# Changes to a minibinder directed at Nocardia embR

Target, the probable regulatory protein embR from Nocardia (possibly a single domain): MNTDPETDARRGTIRHHRPPIPLRRPHRPTVDPVGAESDSIAALRLSDGRVLLVPACGLRIGRTRDNDLVLDDPRVSRTHARLVLRGTGVVVHDLRSVNGVYVNGAQITGHVTLSHGDVLNIGITTLRFERIPSR

Starting binder, 92 residues: QHYSPQVQALIALHRMRNDEALLRRVLSALEREAGKFSPENRRRIARIRRRLDEEGLSPRELADAYMKLVSLAWSARDRRLAERIVLRVAAQ

Co-folded model of the target and the binder:
């Protein structure tokens, strides 16, 4: 268990102290459908052809290196957007970005559920949401 | 269907997401070749081992960590190396 120093850490670290950290926080459980439903994988395709899967824990997009997908683009906010798996769907959230998140040319308000083939624009970056059959 | 090596590796990781033994073999294989990765990605591999040994990771969390290496590593060389390792283990 890692803890931040709580005393004398006056100038450089986050100064928050909470109840003792519980047992390893539950990771998002994966419940894969069995039987009739096709198993597909949520992914983003970049313009250069690379494919990034959307992990079960989600995919955060932004300019700074602490994001999962880092966009080196001054028009992109530090923490700009996040894709989240919700049941069988995938939702993109605009994380209060300065310049917005666009889906199929329209700026979203808050969040929207993505469909296969949807085109996302964040800054100058274009991403295509795809569902890839896993069989 | 014809998928790139990257997509093939990602599909393999998805399929093994509940197979703890295979996922642990991927980690061991990444560690054996860690010197070929950039310093940043060597640290990521070491962090995965540390979390697994000290805090525990579910099989799905471990698979997600590997998917990030295959998809999001900064260099094409590191991505290709991770892809190759995953596919080699999956073929065993």
């Amino acid at each position: 268990m890692n803890t931040d120093p709580e005393t004398d850490a006056r100038r450089g670290t986050i100064r928050h102290h909470r109840p003792p950290i519980p047992l390893r926080r539950p990771h998002r459980p994966t419940v894969d459908p069995v039987g009739a439903e096709s198993d597909s994988i949520a992914a983003l395709r970049l313009s250069d052809g690379r494919v990034l899967l959307v992990p079960a824990c989600g995919l955060r997009i932004g300019r700074t290196r602490d994001n999962d997908l880092v966009l080196d683009d001054p028009r992109v906010s530090r923490t700009h957007a996040r894709l989240v798996l919700r049941g069988t769907g995938v939702v993109v959230h605009d994380l209060r970005s300065v310049n917005g998140v666009y889906v199929n040319g329209a700026q979203i308000t808050g969040h929207v559920t993505l469909s296969h083939g949807d085109v996302l624009n964040i800054g100058i970056t274009t991403l295509r949401f795809e569902r890839i059959p896993s069989r | 269907q014809h998928y790139s090596p990257q997509v093939q590796a990602l599909i393999a990781l998805h399929r093994m997401r509940n197979d703890e033994a295979l996922l642990r073999r991927v980690l061991s294989a990444l560690e054996r070749e860690a010197g070929k990765f950039s310093p940043e990605n060597r640290r990521r591999i070491a962090r995965i081992r540390r979390r697994l040994d000290e805090e525990g990771l579910s099989p799905r969390e471990l698979a997600d960590a590997y998917m990030k290496l295959v998809s999001l590593a900064w260099s094409a060389r590191d991505r290709r190396l991770a892809e190759r390792i995953v596919l080699r283990v999956a073929a065993q």

The starting binder met the target mainly through two helices. Helix 1 lay against target I41, V51, L53 and I132, a nonpolar surface formed by strands, and reached the backbone of S134. Helix 4 covered target L52, L53, P55 and A56.

All structures and outcomes described here were computed predictions, and none came from an experiment. Each mutant was compared with its parent, the best design up to that point.

## L57I

Binder L57, in a loop, grazed target H27. The L57I change seemed to help predicted binding and was carried forward. I57 had no lasting contact with the target, so the contacts did not explain the gain.

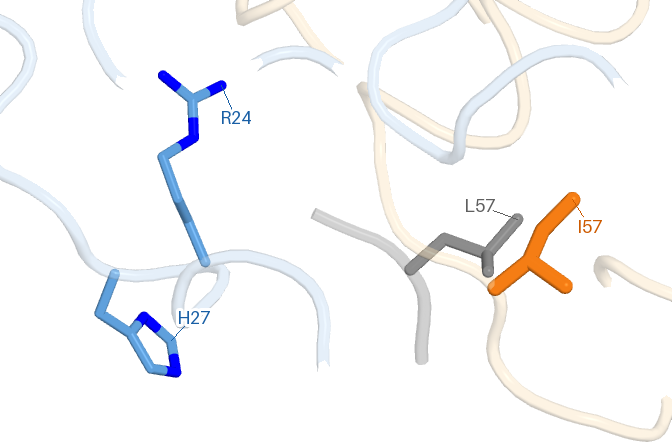
L57I beside target R24 and H27, with the old side chain in gray, the new one in orange and target residues in blue. Here and below, any dashes link polar atoms that lie close in one sampled model; the discussion ignores those that don't recur across predictions.

## A21E

Binder A21, in helix 2, had no consistent target partner. The substitution was predicted to be roughly neutral for affinity, and the parent was retained. E21 also stayed off the interface, although the pose shifted and binder R15 gained a hydrogen bond to the backbone of target R135.

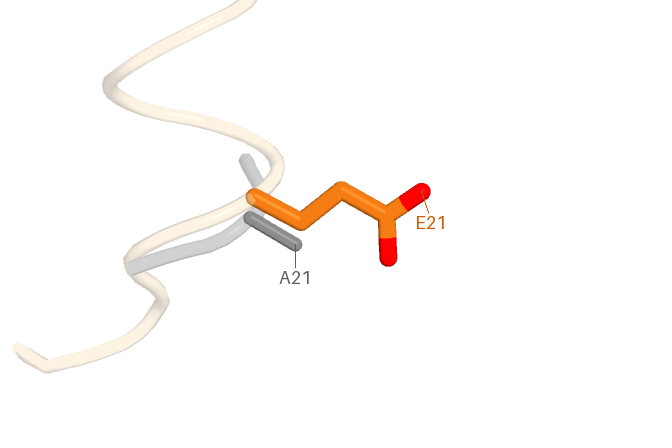
A21E, with no target residue near enough to draw.

## Q6A

Binder Q6, in helix 1, rested against target V51 and hydrogen-bonded to its backbone. The Q6A variant was expected to bind less strongly and was dropped. It could not be placed reliably on the target. Alanine lacks the amide that paired with the target strand, and losing that bond may have loosened helix 1.

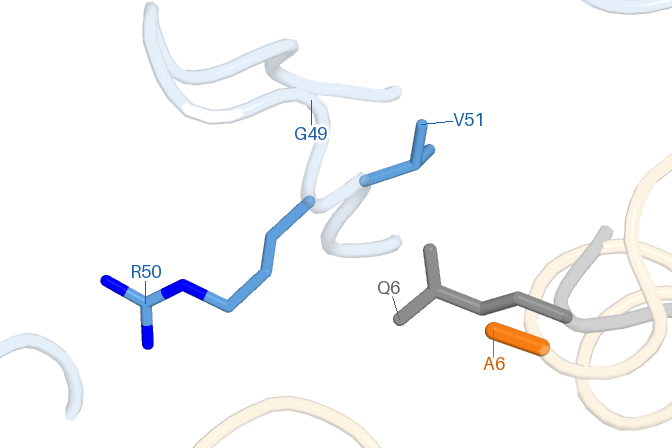
Q6A with target G49, R50 and V51.

## I11M

Binder I11, in helix 1, packed against target I41, I132 and S134. In a word, the prediction for I11M was worse, and the parent stood. No dependable bound arrangement emerged. Since methionine is also nonpolar, hydrophobicity alone was apparently not enough at this position.

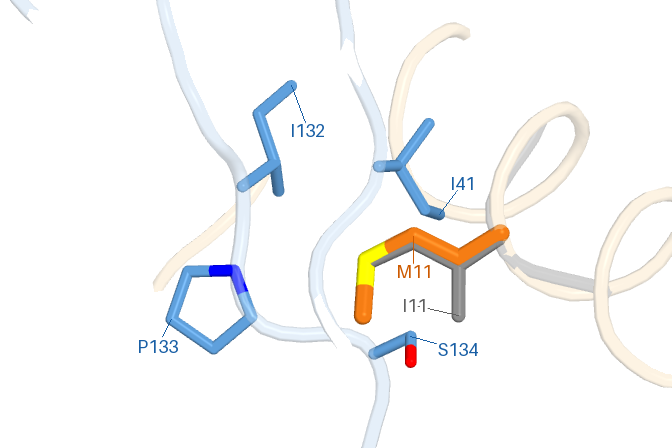
I11M laid onto the parent's pose, with target I41, I132, P133 and S134.

## H14E/S71L

Binder H14, in helix 1, touched target I41, while S71, in helix 4, touched target L52. With H14E/S71L, predicted target engagement fell, and neither change was kept.

E14 still met target I41, but L71 only brushed target L52 and D68. In the shifted pose, binder K68 lost its salt bridge to target D68, and binder M67 moved from target L53 to P55. Either the new charge beside a nonpolar residue or the added bulk at position 71 could have been responsible.

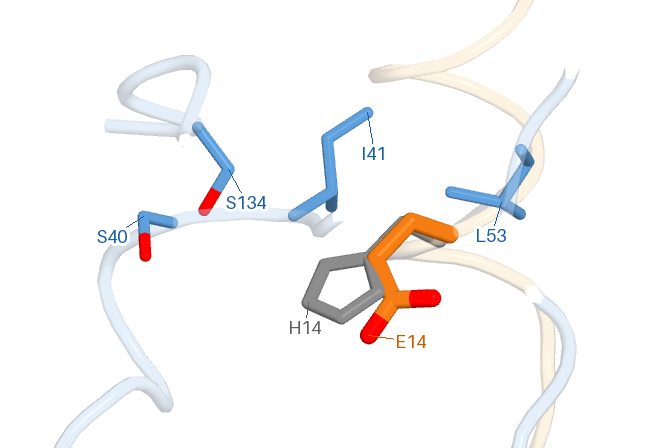
H14E with target S40, I41, L53 and S134.

## I11R/D53E

Binder I11 lay against target I41, I132 and S134, whereas D53, in helix 3, made no regular contact. Carrying I11R/D53E, the binder improved in predicted binding and became the parent.

The pose shifted, with R11 still packing against target I41 and I132 and adding a hydrogen bond to the P133 backbone. E53 remained off the interface. Arginine may suit this spot because its long stem covers nonpolar surface while its tip donates a bond that isoleucine and methionine cannot, but neither change was tested alone.

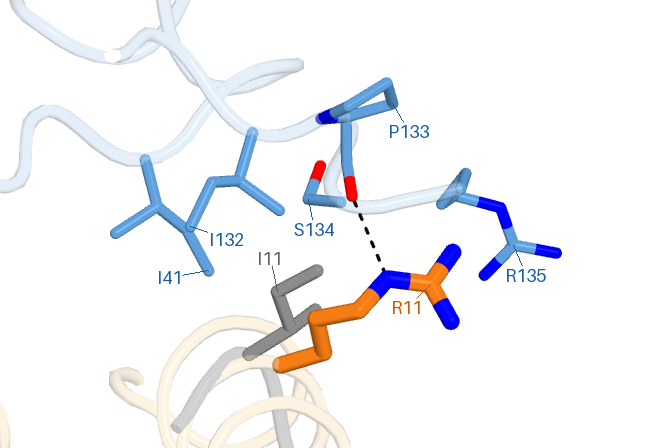
I11R with target I41, I132, P133, S134 and R135.

## D64E

In this parent, binder D64, in helix 4, contacted target P55. The D64E change appeared to help modelled binding and was adopted.

E64 packed against target P55 and A56 and restored a hydrogen bond to the A56 backbone seen in the starting design. As the pose adjusted, binder H14 gained contact with target D39 and a hydrogen bond to S134, and binder R15 was no longer close to the like charge of target R135. The extra methylene probably let position 64 reach the target loop in a pose that also suited helix 1.

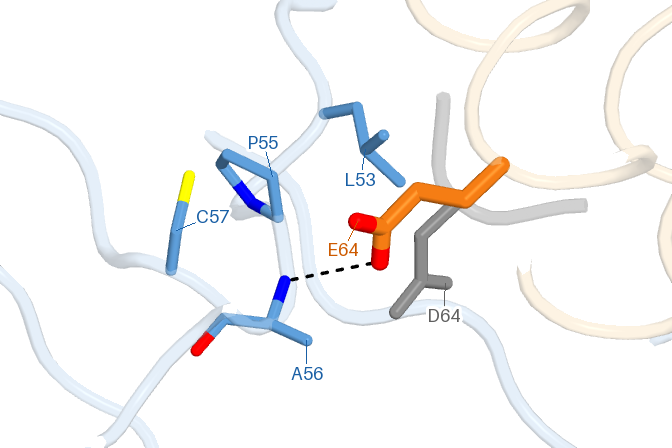
D64E with target L53, P55, A56 and C57.

## H14A

Binder H14 now touched target D39, I41 and S134, with hydrogen bonds to S134 and the S38 backbone. The H14A substitution sharply reduced predicted affinity and was discarded. The mutant's position on the target was uncertain, plausibly because a methyl group could replace neither the ring's packing nor its hydrogen bonds.

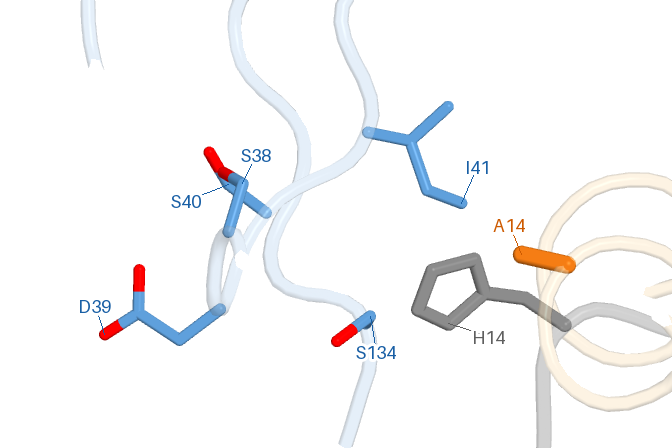
H14A with target S38, D39, S40, I41 and S134.

## R24L

Binder R24, in helix 2, had no stable contact with the target. The R24L variant was predicted to bind less strongly, so the parent was kept. L24 also lacked a partner, but the pose moved and binder H14 lost contact with target D39, suggesting an indirect effect.

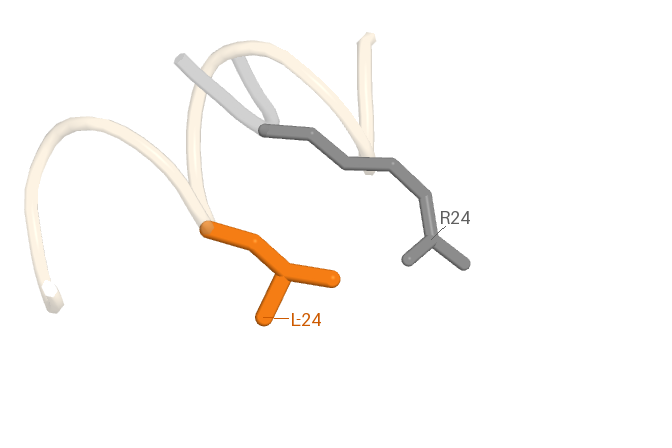
Binder R24L, with no target residue within drawing range.

## V7L

Binder V7, in helix 1, sat against target V51 and I132. Put briefly, the prediction for V7L was far worse, and valine stayed. No reliable complex was obtained. Leucine is longer and branches farther from the backbone, so it may have crowded a space that fitted valine.

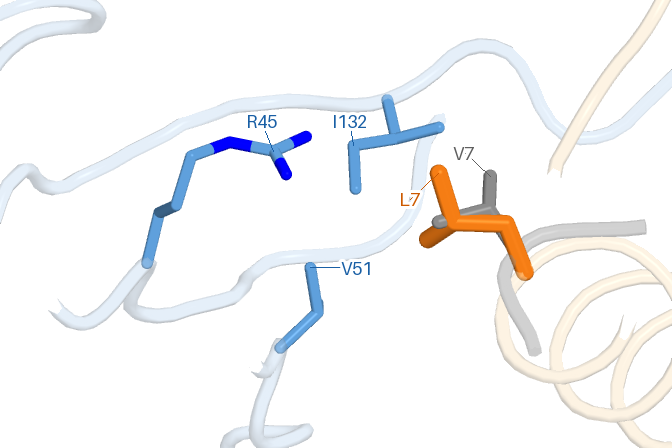
V7L with target R45, V51 and I132.

## E20P/R24L

Neither E20 nor R24, both in binder helix 2, engaged the target steadily. The computed effect of E20P/R24L on target engagement was an improvement, and both changes were carried forward.

The new residues also stayed off the interface. In the shifted pose, binder S71 exchanged packing against target L52 for hydrogen bonds to target R50 and the V51 backbone. Because R24L alone had set the same parent back, the gain probably came from P20 or from the combination. Proline often suits the first turn of a helix and may have steadied helix 2.

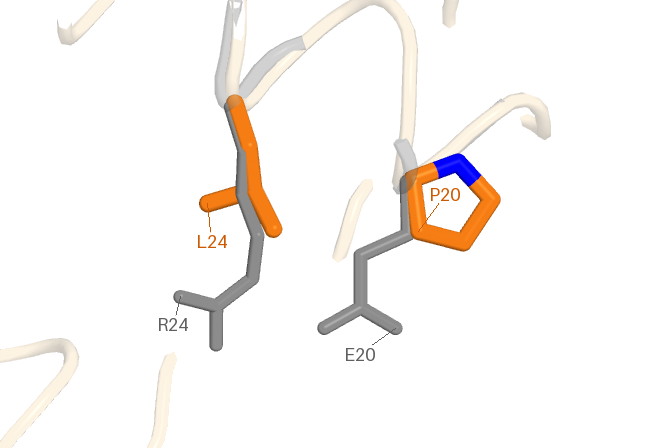
E20P/R24L with the old binder laid onto the new pose and no target residue close enough to show.

## E54W/E64F

Binder E54, in helix 3, had no regular partner, while E64 touched target P33, P55 and A56 and bonded to the A56 backbone. Carrying E54W/E64F, the binder was impaired in predicted binding and was set aside.

W54 skimmed target H16 and H17. F64 met target P55 and D68 without the hydrogen bond, and in the altered pose binder H14 lost its contact with target D39 and its bond to S134. Aromatic packing may have been a poor trade for these polar contacts, although the two changes were not separated.

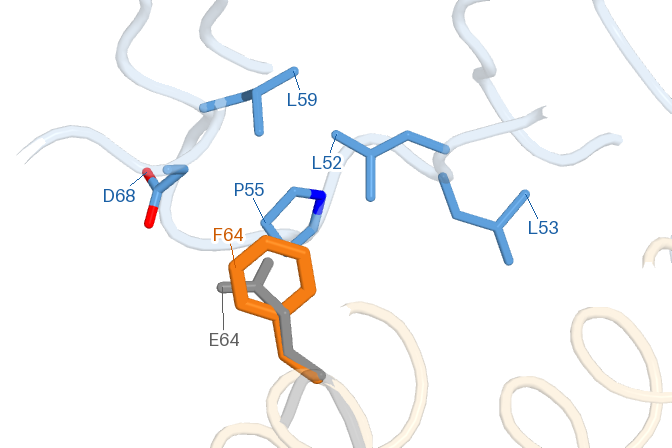
E64F with the old binder laid onto the new pose, showing target L52, L53, P55, L59 and D68.

## K68P

Binder K68, in helix 4, leaned against target P55. The K68P change seemed to hurt modelled binding severely and was rejected. P68 held no steady contact, and the shifted pose separated binder V7 from target V51 and binder H14 from target D39. Proline lacks the backbone NH needed within a helix, so it probably distorted helix 4.

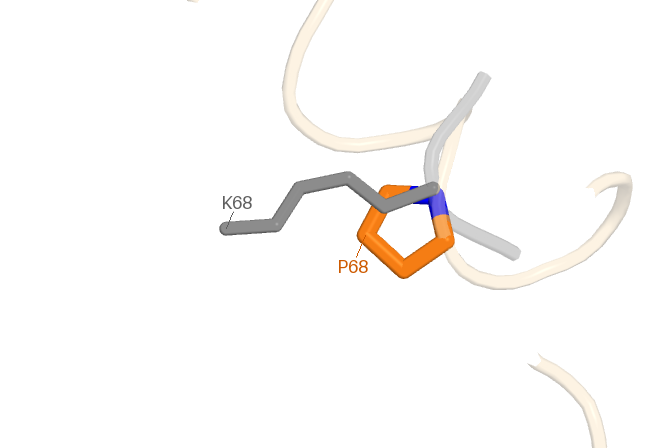
K68P with the old binder laid onto the new pose and no target residue near enough to appear.

## E64I/L72Q

Binder E64 contacted target P33, P55 and A56, and L72, also in helix 4, covered target L52, P55 and L59. The double substitution greatly reduced computed affinity, leaving the parent in place.

I64 retained only target P55, and Q72 made glancing contact with target L52 and D68. The pose shifted, and binder M67 lost target I41. The likely costs, in unknown proportion, were the missing hydrogen bond at position 64 and a polar amide facing a nonpolar patch at position 72.

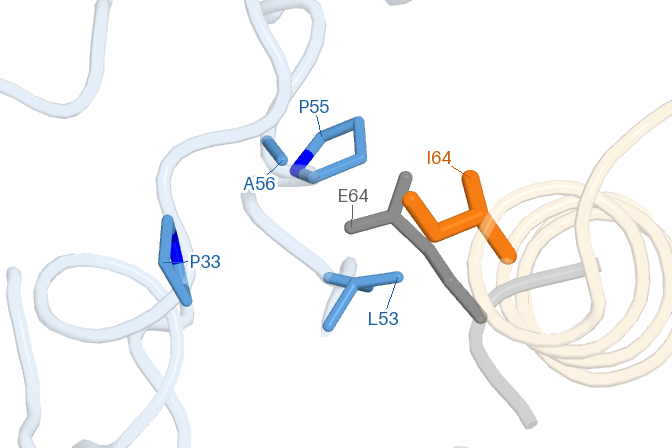
E64I with target P33, L53, P55 and A56.

## Y3F/L10F

Binder Y3, in the opening loop, lightly touched target I132 and P133, and L10, in helix 1, brushed target I41 and V51. The Y3F/L10F variant was expected to bind far less strongly and was not kept. Its placement on the target was unresolved. A ring at position 10 may have held helix 1 away from the strands, but loss of the Y3 hydroxyl could also have mattered.

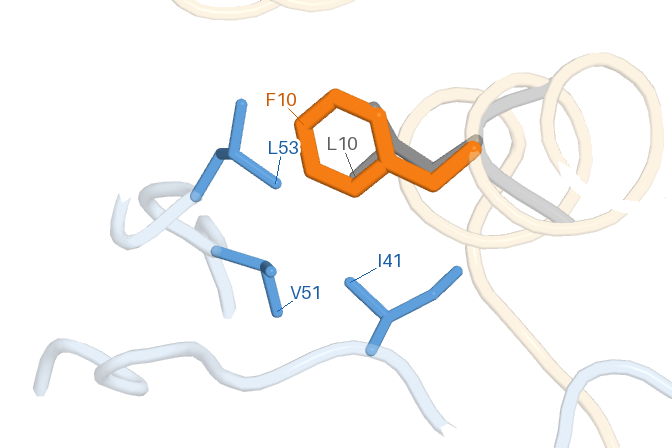
L10F laid onto the parent's pose, with target I41, V51 and L53.

## W74I

Binder W74, in the loop after helix 4, packed against target V70. In short, the prediction for W74I was much worse, and tryptophan was retained. The mutant found no well-defined binding position. The broad indole may have covered surface or supported the loop in a way isoleucine could not, though the V70 contact hardly explained so large a loss.

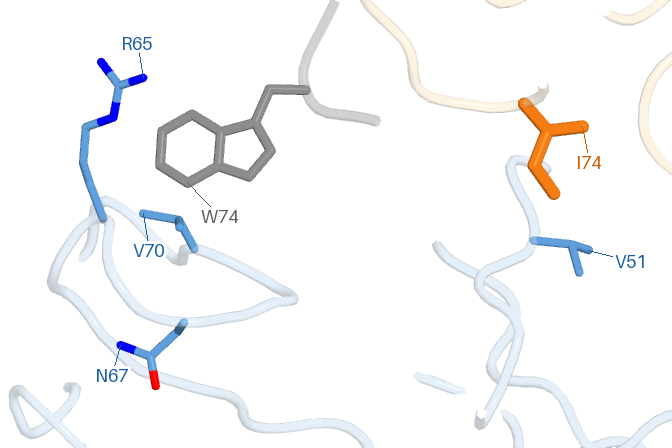
W74I laid onto the parent's pose, with target V51, R65, N67 and V70.

## Q6D/R60Y

Binder Q6 packed against target V51 and bonded to its backbone, while R60, in helix 4, touched target A36. With Q6D/R60Y, predicted target engagement fell far below that of the parent, which was kept. No trustworthy pose resulted. Aspartate is shorter than glutamine and, like alanine, lacks its amide donor. That fitted the Q6A result, but R60Y may have contributed too.

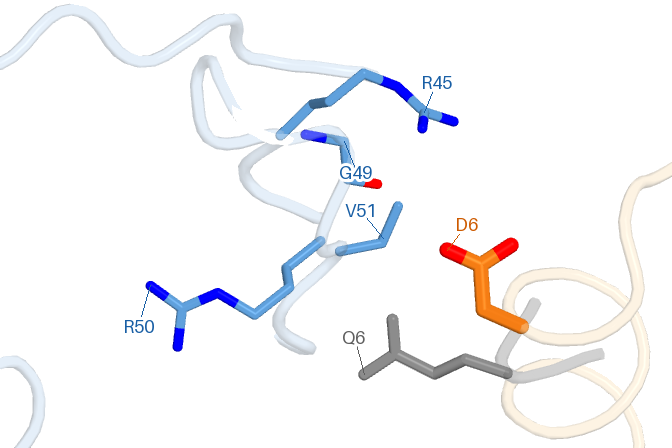
Q6D with target R45, G49, R50 and V51.

## I11R/E20P/R24L/D53E/L57I/D64E

The best design overall carried these six changes and was predicted to bind far better than the starting binder.

Final sequence: QHYSPQVQALRALHRMRNDPALLLRVLSALEREAGKFSPENRRRIARIRRRLEEEGISPRELAEAYMKLVSLAWSARDRRLAERIVLRVAAQ

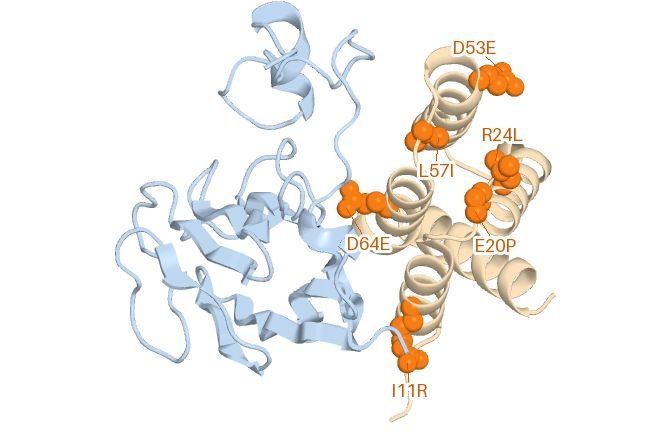
The final complex, with the target in pale blue, the binder in pale orange and side chains that differ from the start as orange spheres.

## What the predictions favored

The predictions favored a binder that covered the target's nonpolar strands and hydrogen-bonded to the exposed backbone around them. On helix 1, this meant a compact valine at position 7 against target V51 and I132, together with side chains that both packed and bonded: glutamine at 6 for target V51, histidine at 14 for target S38 and S134, and arginine at 11, introduced alongside D53E, for target P133. Binder R15 and R17, never varied, added bonds to the target backbone, and R17 formed a salt bridge with target D39.

On helix 4, glutamate was preferred to aspartate at position 64, facing target P55 and A56. The best design also kept a small polar serine at 71 beside the target strand, leucine at 72 against target L52, P55 and L59, and tryptophan in the following loop at 74. Positions 71 and 72 were varied only in double mutants, so their requirements were less certain.

The predictions disfavored trimming binder Q6, H14 or W74, enlarging V7, and placing methionine at 11 or proline within helix 4. Double mutants with a nonpolar residue at 64 or phenylalanine at 10 also lost ground. Changes outside the main interface could shift predicted binding in either direction, and R24L, unfavorable alone, was accepted when paired with E20P.